A phenylalanine on one of the target's helices sits amid the site studied here, with nonpolar residues on a neighbouring strand and charged ones nearby. The target is an antibiotic biosynthesis monooxygenase from Pseudomonas, or possibly one domain of it, and the binder is a 126-residue nanobody.

Target sequence: MTESPSEAGFSQSLEILVSPSSVSALVQALRNRVEQLTSHHPGFVSASLRVSEHQSAVLLELYWLSRMASENALAHPKEGELDLFQLGRDFQAQPMIFRTFIMYAEVRAQC

Starting nanobody: QVQLVESGGGLVQAGGSLRLSCAASGNLGSLIYMGWYRQTPGSQRELVATIRRLRGKFAGNTNYVDSVKGRFTISGDNAKNTVYLQMSSLKPEDTAVYYCNLFQVSLSAGEIEDYWGQGTQVTVSS

Modelled complex:
Amino acid sequence: MTESPSEAGFSQSLEILVSPSSVSALVQALRNRVEQLTSHHPGFVSASLRVSEHQSAVLLELYWLSRMASENALAHPKEGELDLFQLGRDFQAQPMIFRTFIMYAEVRAQC
Amino acid sequence: QVQLVESGGGLVQAGGSLRLSCAASGNLGSLIYMGWYRQTPGSQRELVATIRRLRGKFAGNTNYVDSVKGRFTISGDNAKNTVYLQMSSLKPEDTAVYYCNLFQVSLSAGEIEDYWGQGTQVTVSS
């Protein structure tokens, strides 16, 4: 069975709490870096970028085929690829919350 | 816990040089960012320079504030877990308290830790 593009074995979650006035700029910076650079790493599957309803937190989720793919991307950044943790620091995040996950199960709508 | 031991600093005439160092010890993680921020009275801390340490090795992943580019150089010593800031062509506006910072990410546990040194005064006389 070929893995579908949407079935990532490993994922990373980075939640960045910033002042409401910084949310828009942070979102644009994160989106640009992921679209232009991060998404081109081998084993990248997808990403999602969410903003809390009260606009004080930005949640970036990165989906990879494997942990090794994510670690290779970290170790070998592309030219001009700002480090995501450093980017959060540049926006004076307090705090940043980082988590990693492995796929356990996926349940889809029944239609 | 992580401990930071800072050294260097002092008074120097404009155009002079100083070298700051910061040695880290304790429970060091696999992904670390080390460097300096500086602060003058009445202002927020400003990034000066950082360098990334991945799996015990400092690489050329450096970041500098524009005002120090070409004048300051950050480097690391893998064996000593120590970073150095070589400051050259110093100007009176570089006068500040310089704080060593260690920011580390546990890639497996998902923890982020932030440590600061006690601060080192750098005074550049005109």
């Amino acid at each position: 069975m070929t893995e579908s593009p949407s079935e990532a074995g490993f994922s990373q979650s980075l939640e960045i709490l910033v002042s409401p006035s910084s949310v828009s700029a942070l979102v644009q910076a994160l989106r640009n870096r992921v679209e232009q650079l991060t998404s081109h790493h081998p084993g990248f599957v997808s990403a999602s970028l969410r903003v809390s309803e009260h606009q004080s937190a930005v949640l970036l989720e990165l989906y990879w085929l494997s942990r090794m793919a994510s670690e290779n991307a970290l170790a070998h950044p592309k030219e001009g690829e700002l480090d995501l943790f450093q980017l959060g620091r540049d926006f004076q995040a307090q705090p940043m919350i980082f988590r990693t996950f492995i796929m356990y199960a996926e349940v889809r709508a029944q239609c | 816990q992580v401990q930071l031991v800072e050294s260097g600093g002092g008074l120097v005439q404009a155009g002079g040089s100083l070298r700051l160092s910061c040695a880290a010890s304790g429970n060091l993680g696999s992904l670390i960012y080390m460097g300096w921020y500086r602060q003058t009275p009445g202002s927020q801390r400003e990034l000066v320079a950082t360098i990334r340490r991945l799996r015990g090795k400092f690489a050329g992943n450096t970041n500098y504030v524009d005002s120090v580019k070409g004048r300051f150089t950050i480097s690391g010593d893998n064996a000593k877990n120590t970073v150095y800031l070589q400051m050259s062509s110093l100007k009176p506006e570089d006068t500040a308290v310089y704080y060593c910072n260690l920011f580390q990410v546990s890639l497996s546990a998902g923890e982020i830790e932030d440590y600061w040194g006690q601060g080192t005064q750098v005074t550049v006389s005109s």

Every structure and binding effect below is computed, not measured. Numbering runs sequentially along each chain rather than following an antibody scheme.

That phenylalanine is the target's F85. At the start, the binder's L31, Y33, F103 and V105 pack against it, while binder R52, R55 and D114 form salt bridges with target D83, E71 and R89, respectively. Each mutant alters the binder and is compared with the parent sequence, meaning the best design so far.

## Mutant 1: R55N and S106D

Given R55N in CDR2 and S106D in CDR3, the mutant is expected to match the parent sequence in binding. Position 55 gives up its salt bridge to target E71, position 106 loses a faint touch on target F98, and binder V105 also leaves F98. These contacts may be worth little, though the two effects could cancel. Neither mutation is kept.

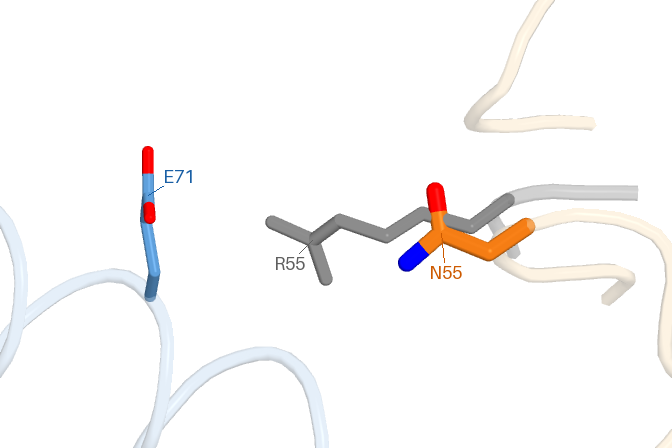
R55N beside target E71, with the old side chain gray, the new one orange and target residues blue, as in all close-ups. In every panel, a dashed line is a polar contact in that particular model; a bond that most other predictions lack is treated as absent in the text.

## Mutant 2: S106D and I112M

For S106D with I112M, both in CDR3, the predicted change in binding is an increase. I112 packs on target M96 and F98, whereas the flexible M112 packs on M96 and F85. Binder L107 also gains F85, while F103 loses it and V105 loses F98. D106 has no lasting contact. Repacking around F85 may help, but neither mutation can be credited alone. Both are carried forward.

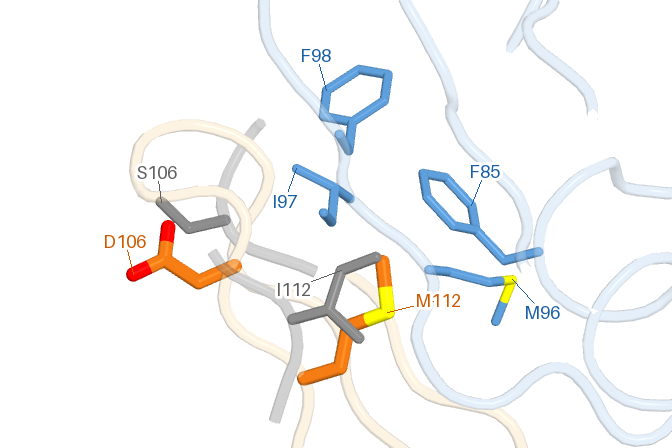
I112M and S106D with target F85, M96, I97 and F98.

## Mutant 3: S30D

S30D, in CDR1, raises modelled affinity relative to the parent sequence. Neither serine nor aspartate holds a contact with the target, so the contacts do not explain the gain. D30 joins the parent sequence.

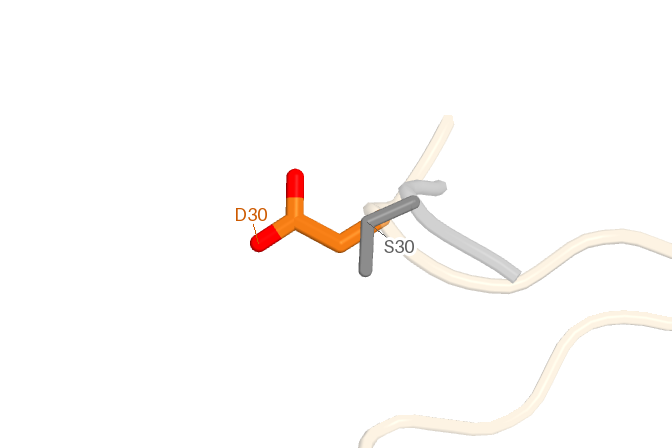
S30D, with no target residue near enough to draw.

## Mutant 4: G110I

With G110I in CDR3, predicted binding comes out much weaker. The glycine only grazes target F98, while isoleucine packs on target R99. Glycine allows backbone shapes that a branched residue resists, so the new contact may come at the cost of loop strain. G110 stays.

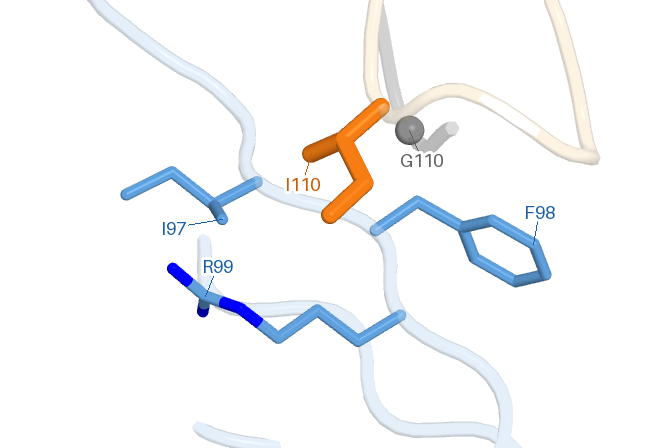
G110I with target I97, F98 and R99.

## Mutant 5: V105T and G110F

As for V105T with G110F, both in CDR3, the binder is predicted to bind far worse. Threonine puts a hydroxyl in place of a valine methyl and loses the packing on target F85. F110 replaces a light touch on target F98 with a backbone-to-backbone hydrogen bond. Binder L107 trades F85 for target L74, and binder A109 meets target R99. Either mutation could be responsible, and both are dropped.

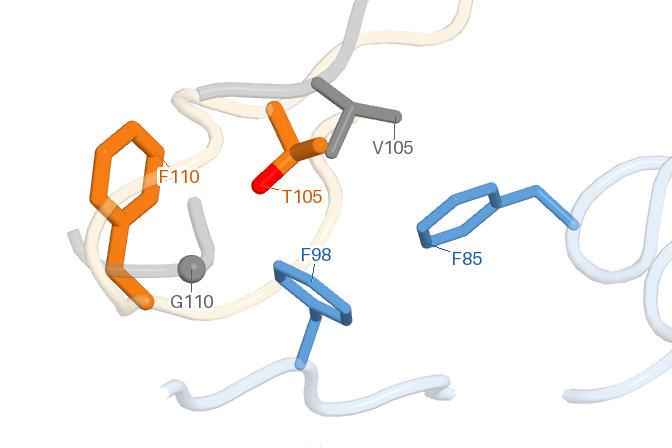
G110F and V105T with target F85 and F98.

## Mutant 6: R52P

The model suggests that R52P, in CDR2, hinders recognition of the target. Arginine forms a salt bridge with target D83 and a hydrogen bond to the backbone of target L74. Proline can do neither, and packs on target A75 and P77 instead.

The binder shifts: its L31 moves from F85 to L74, its Y33 hydrogen bond moves from D83 to the L74 backbone, and its Y37 replaces T50 in bonding to target Q86. R52 probably helps fix the orientation, and it is retained.

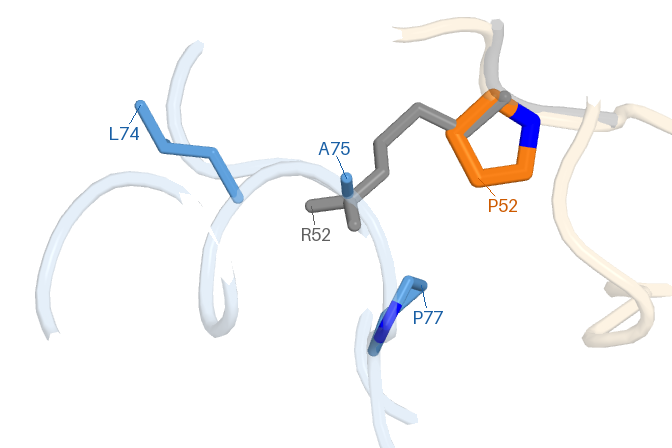
R52P with target L74, A75 and P77, the old binder laid onto the new pose.

## Mutant 7: L54F

Given L54F in CDR2, the mutant is expected to fall short of the parent sequence in binding. Both side chains pack on target L74 and A75, so the contacts leave the loss unexplained. The flat ring may simply fit less well, and leucine stays.

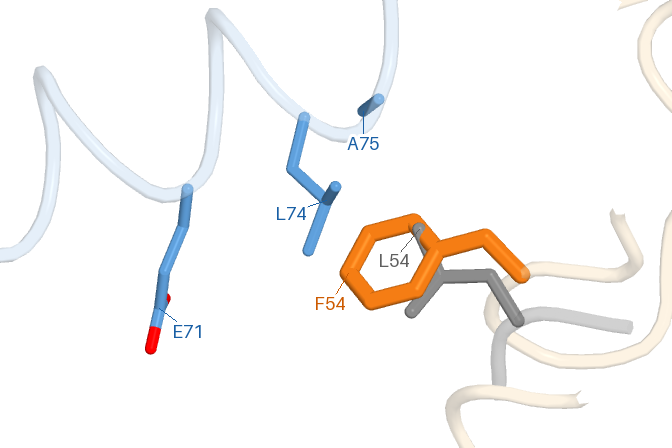
L54F with target E71, L74 and A75.

## Mutant 8: E111D and E113Y

For E111D with E113Y, in CDR3, the computed change in binding is essentially nil. Neither position engages the target before or after, which may be why removing a charge and adding a ring make so little difference. The pair is not adopted.

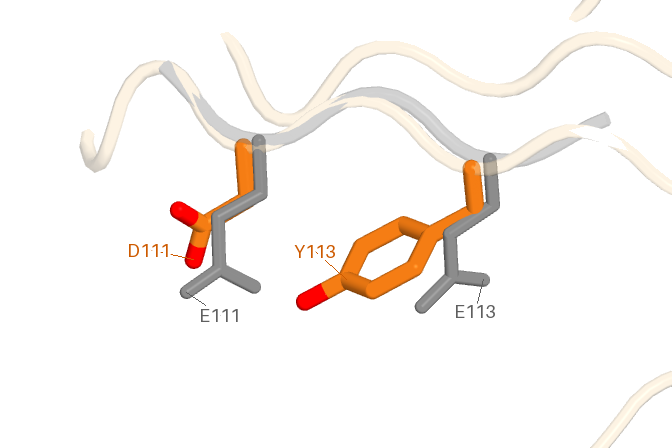
E111D and E113Y, with no target residue within drawing range.

## Mutant 9: L31I

L31I, in CDR1, sharply lowers predicted affinity. Leucine rests on target F85, whereas isoleucine rests on target L74, and binder T50 loses its hydrogen bond to target Q86. The two isomers are similarly hydrophobic, so the position of the branch probably matters. L31 is kept.

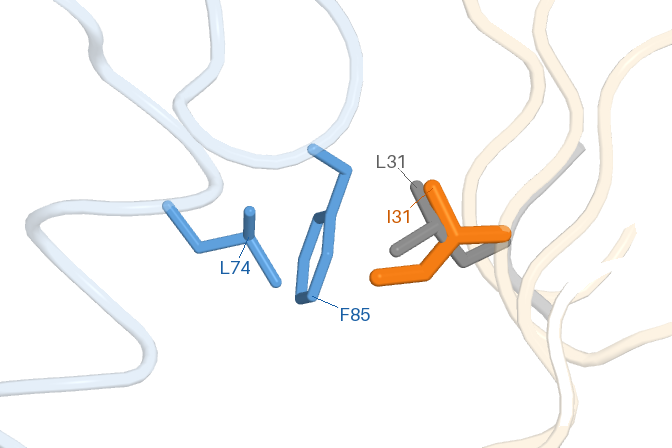
L31I with target L74 and F85.

## Mutant 10: S108P

With S108P in CDR3, modelled binding comes out weaker than for the parent sequence. Both residues just brush target T100, so the contacts offer no explanation. Proline may restrict the loop unfavorably, and serine stays.

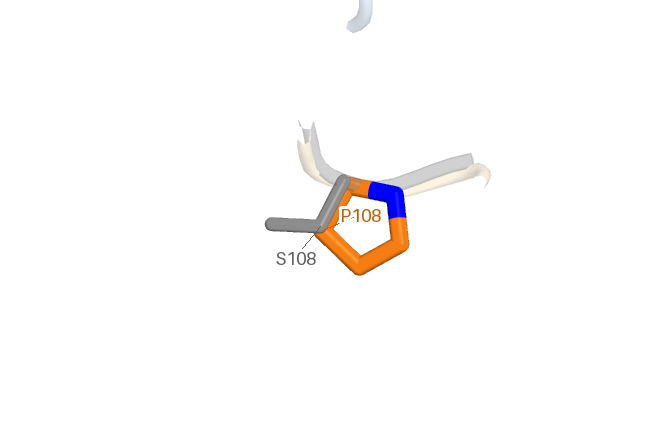
S108P, with no target residue close enough to show.

## Mutant 11: L31P

As for L31P in CDR1, the binder is predicted to bind worse. Proline loses leucine's packing on target F85 and finds no replacement. Like isoleucine, it seems unable to reproduce leucine's fit, although its penalty is smaller. It is discarded.

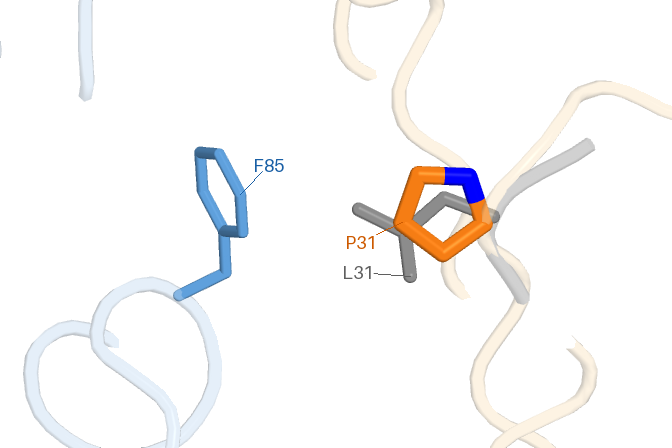
L31P with target F85.

## Mutant 12: R55S

The model suggests that R55S, in CDR2, leaves recognition of the target about the same. The salt bridge to target E71 disappears, and serine makes no stable contact. This single mutation supports the hint from mutant 1 that the bridge adds little, perhaps because water competes well for these charges. With nothing gained, R55 stays.

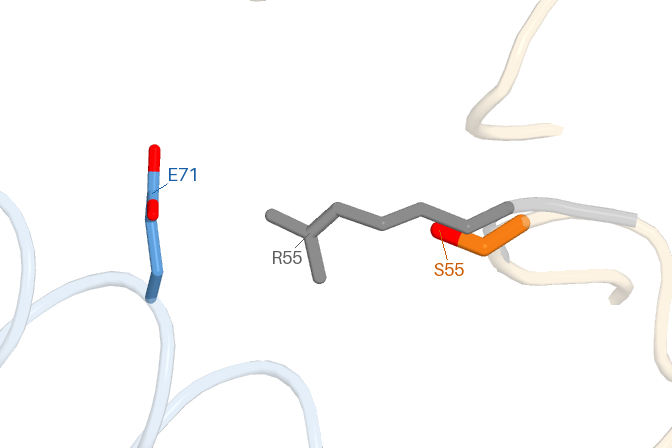
R55S with target E71.

## Mutant 13: M112L

Given M112L in CDR3, the mutant is expected to fall far short of the parent sequence in binding. Methionine spans target F85 and M96, but leucine holds only M96, while binder L107 picks up target L74. The longer, unbranched chain seems necessary to reach both, and M112 is retained.

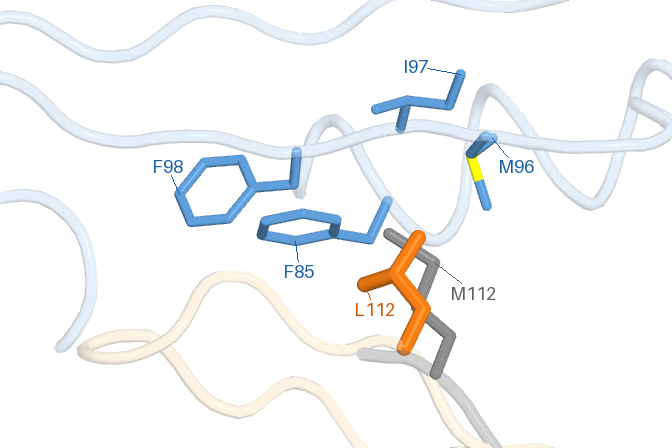
M112L with target F85, M96, I97 and F98.

## Mutant 14: T50Y

For T50Y in CDR2, the predicted change in binding is a decrease. Threonine hydrogen-bonds to target Q86, whereas the bulkier tyrosine only packs against it. Binder Y37 gains a bond to Q86, apparently without making up the loss. T50 stays.

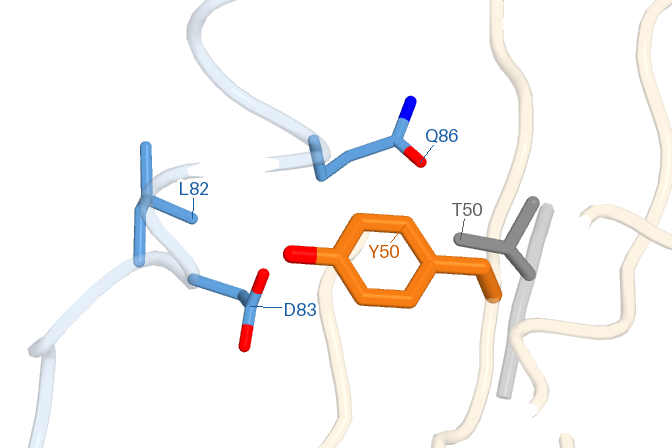
T50Y with target L82, D83 and Q86.

## Mutant 15: L31F

L31F, in CDR1, greatly lowers computed affinity. Phenylalanine keeps target F85 and adds target L74, but binder Y33 loses its packing on F85, T50 its bond to Q86, and F103 its packing on M96. The ring probably displaces its neighbours. Taken with isoleucine and proline, this suggests that position 31 needs leucine's particular shape, and leucine remains.

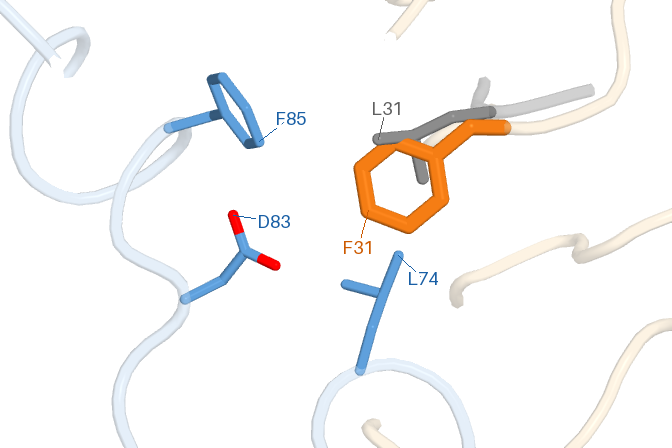
L31F with target L74, D83 and F85.

## Mutant 16: A109S

With A109S in CDR3, predicted binding comes out stronger. Alanine has no regular contact, and serine only skims target F98, which hardly explains the gain. An effect on loop shape is possible. S109 enters the parent sequence.

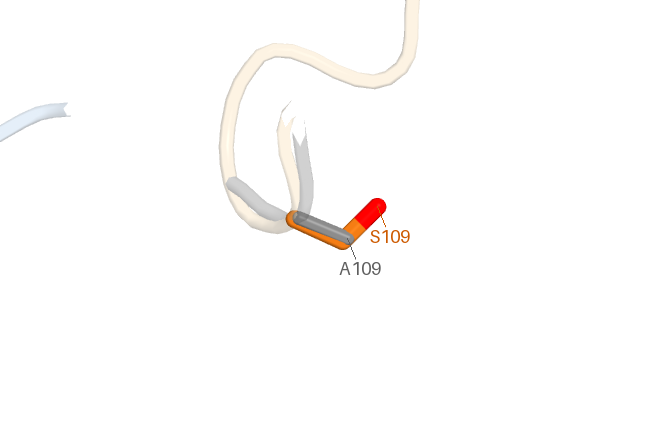
A109S, with no target residue near enough to appear.

## Mutant 17: V105R and L107G

As for V105R with L107G, both in CDR3, the binder is predicted to bind much worse. R105 leaves target F85 to pack on target F98 and hydrogen-bond to its backbone. G107 loses leucine's packing on both rings.

Elsewhere, binder Y37 and S109 gain hydrogen bonds to target R89 and R99, respectively, and binder R52 packs on target L74. The binder's framework residue N63 lets go of target Q86 and D90. The new contacts seem a poor exchange for nonpolar packing, though the two mutations cannot be separated. Neither is kept.

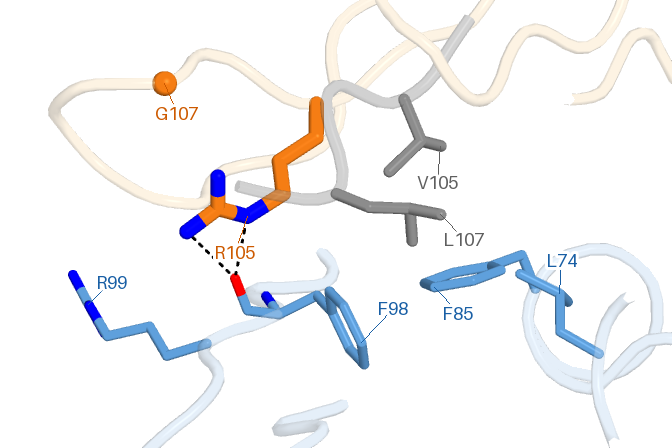
V105R and L107G with target L74, F85, F98 and R99.

## Mutant 18: M112Q

The model suggests that M112Q, in CDR3, weakens recognition of the target. Glutamine still packs on target M96 and adds a hydrogen bond to its backbone, while binder Q44 bonds to target Q92. Like leucine, however, it loses F85, the likely common cause. Its penalty is smaller than leucine's, perhaps thanks to the new bonds. Methionine stays.

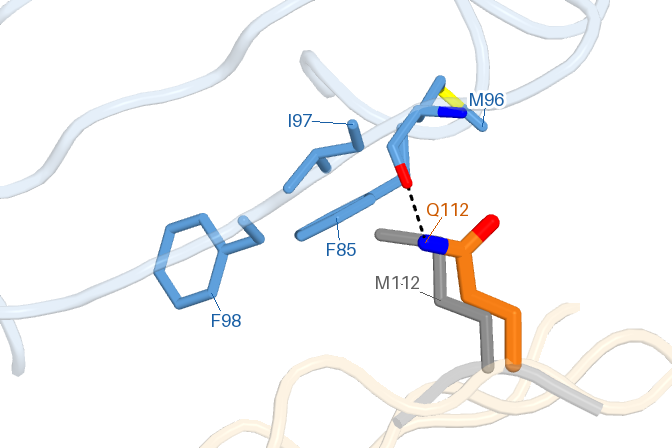
M112Q with target F85, M96, I97 and F98.

## Mutant 19: L107V

Given L107V in CDR3, the mutant is expected to bind far more weakly than the parent sequence. Leucine packs on target F85 and F98, while valine merely grazes F98 and T100. Binder N63 also loses its packing on target Q86. Valine, one carbon shorter, probably cannot span the two rings, so L107 is kept.

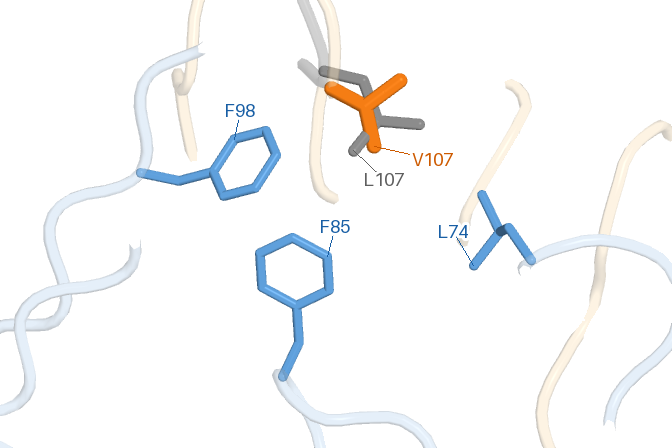
L107V with target L74, F85 and F98.

## What the target wants

The best design is mutant 16, which carries S30D, S106D, A109S and I112M. It is predicted to bind far better than the starting nanobody, and its interface is modelled with confidence.

Final sequence: QVQLVESGGGLVQAGGSLRLSCAASGNLGDLIYMGWYRQTPGSQRELVATIRRLRGKFAGNTNYVDSVKGRFTISGDNAKNTVYLQMSSLKPEDTAVYYCNLFQVDLSSGEMEDYWGQGTQVTVSS

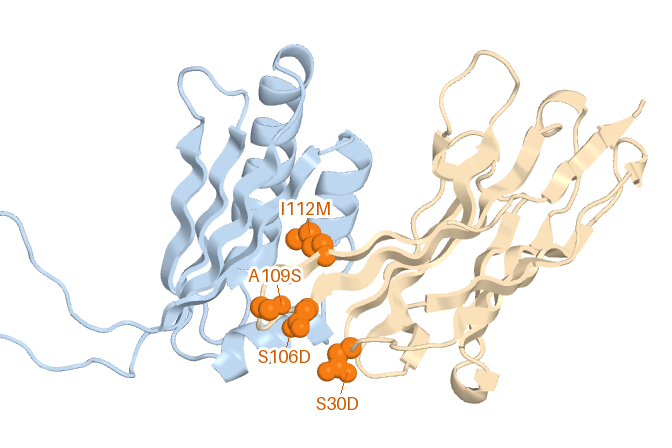
The final complex, with the target pale blue, the binder pale orange and side chains that differ from the start as orange spheres.

The predictions favor closely fitted nonpolar side chains around target F85, M96 and F98: leucine at binder positions 31 and 107, and methionine at 112. Binder V105 and F103 complete this patch, though neither is tested alone, and L54 is preferred to phenylalanine against target L74 and A75.

Around the patch, the predictions favor binder R52 for target D83 and the L74 backbone, and the small hydroxyl of T50 for target Q86. Binder Y33 bonds to D83, N63 to D90, and N101 and D114 to R89, but these positions are not varied. Binder D30 and S109 help for reasons the contacts do not reveal, while positions 55, 111 and 113 appear tolerant.

The changes to avoid, by these predictions, are bulky residues at 50 and 110, proline at 31, 52 or 108, and any change of size or branching at 31, 107 or 112 that disturbs the fit around target F85.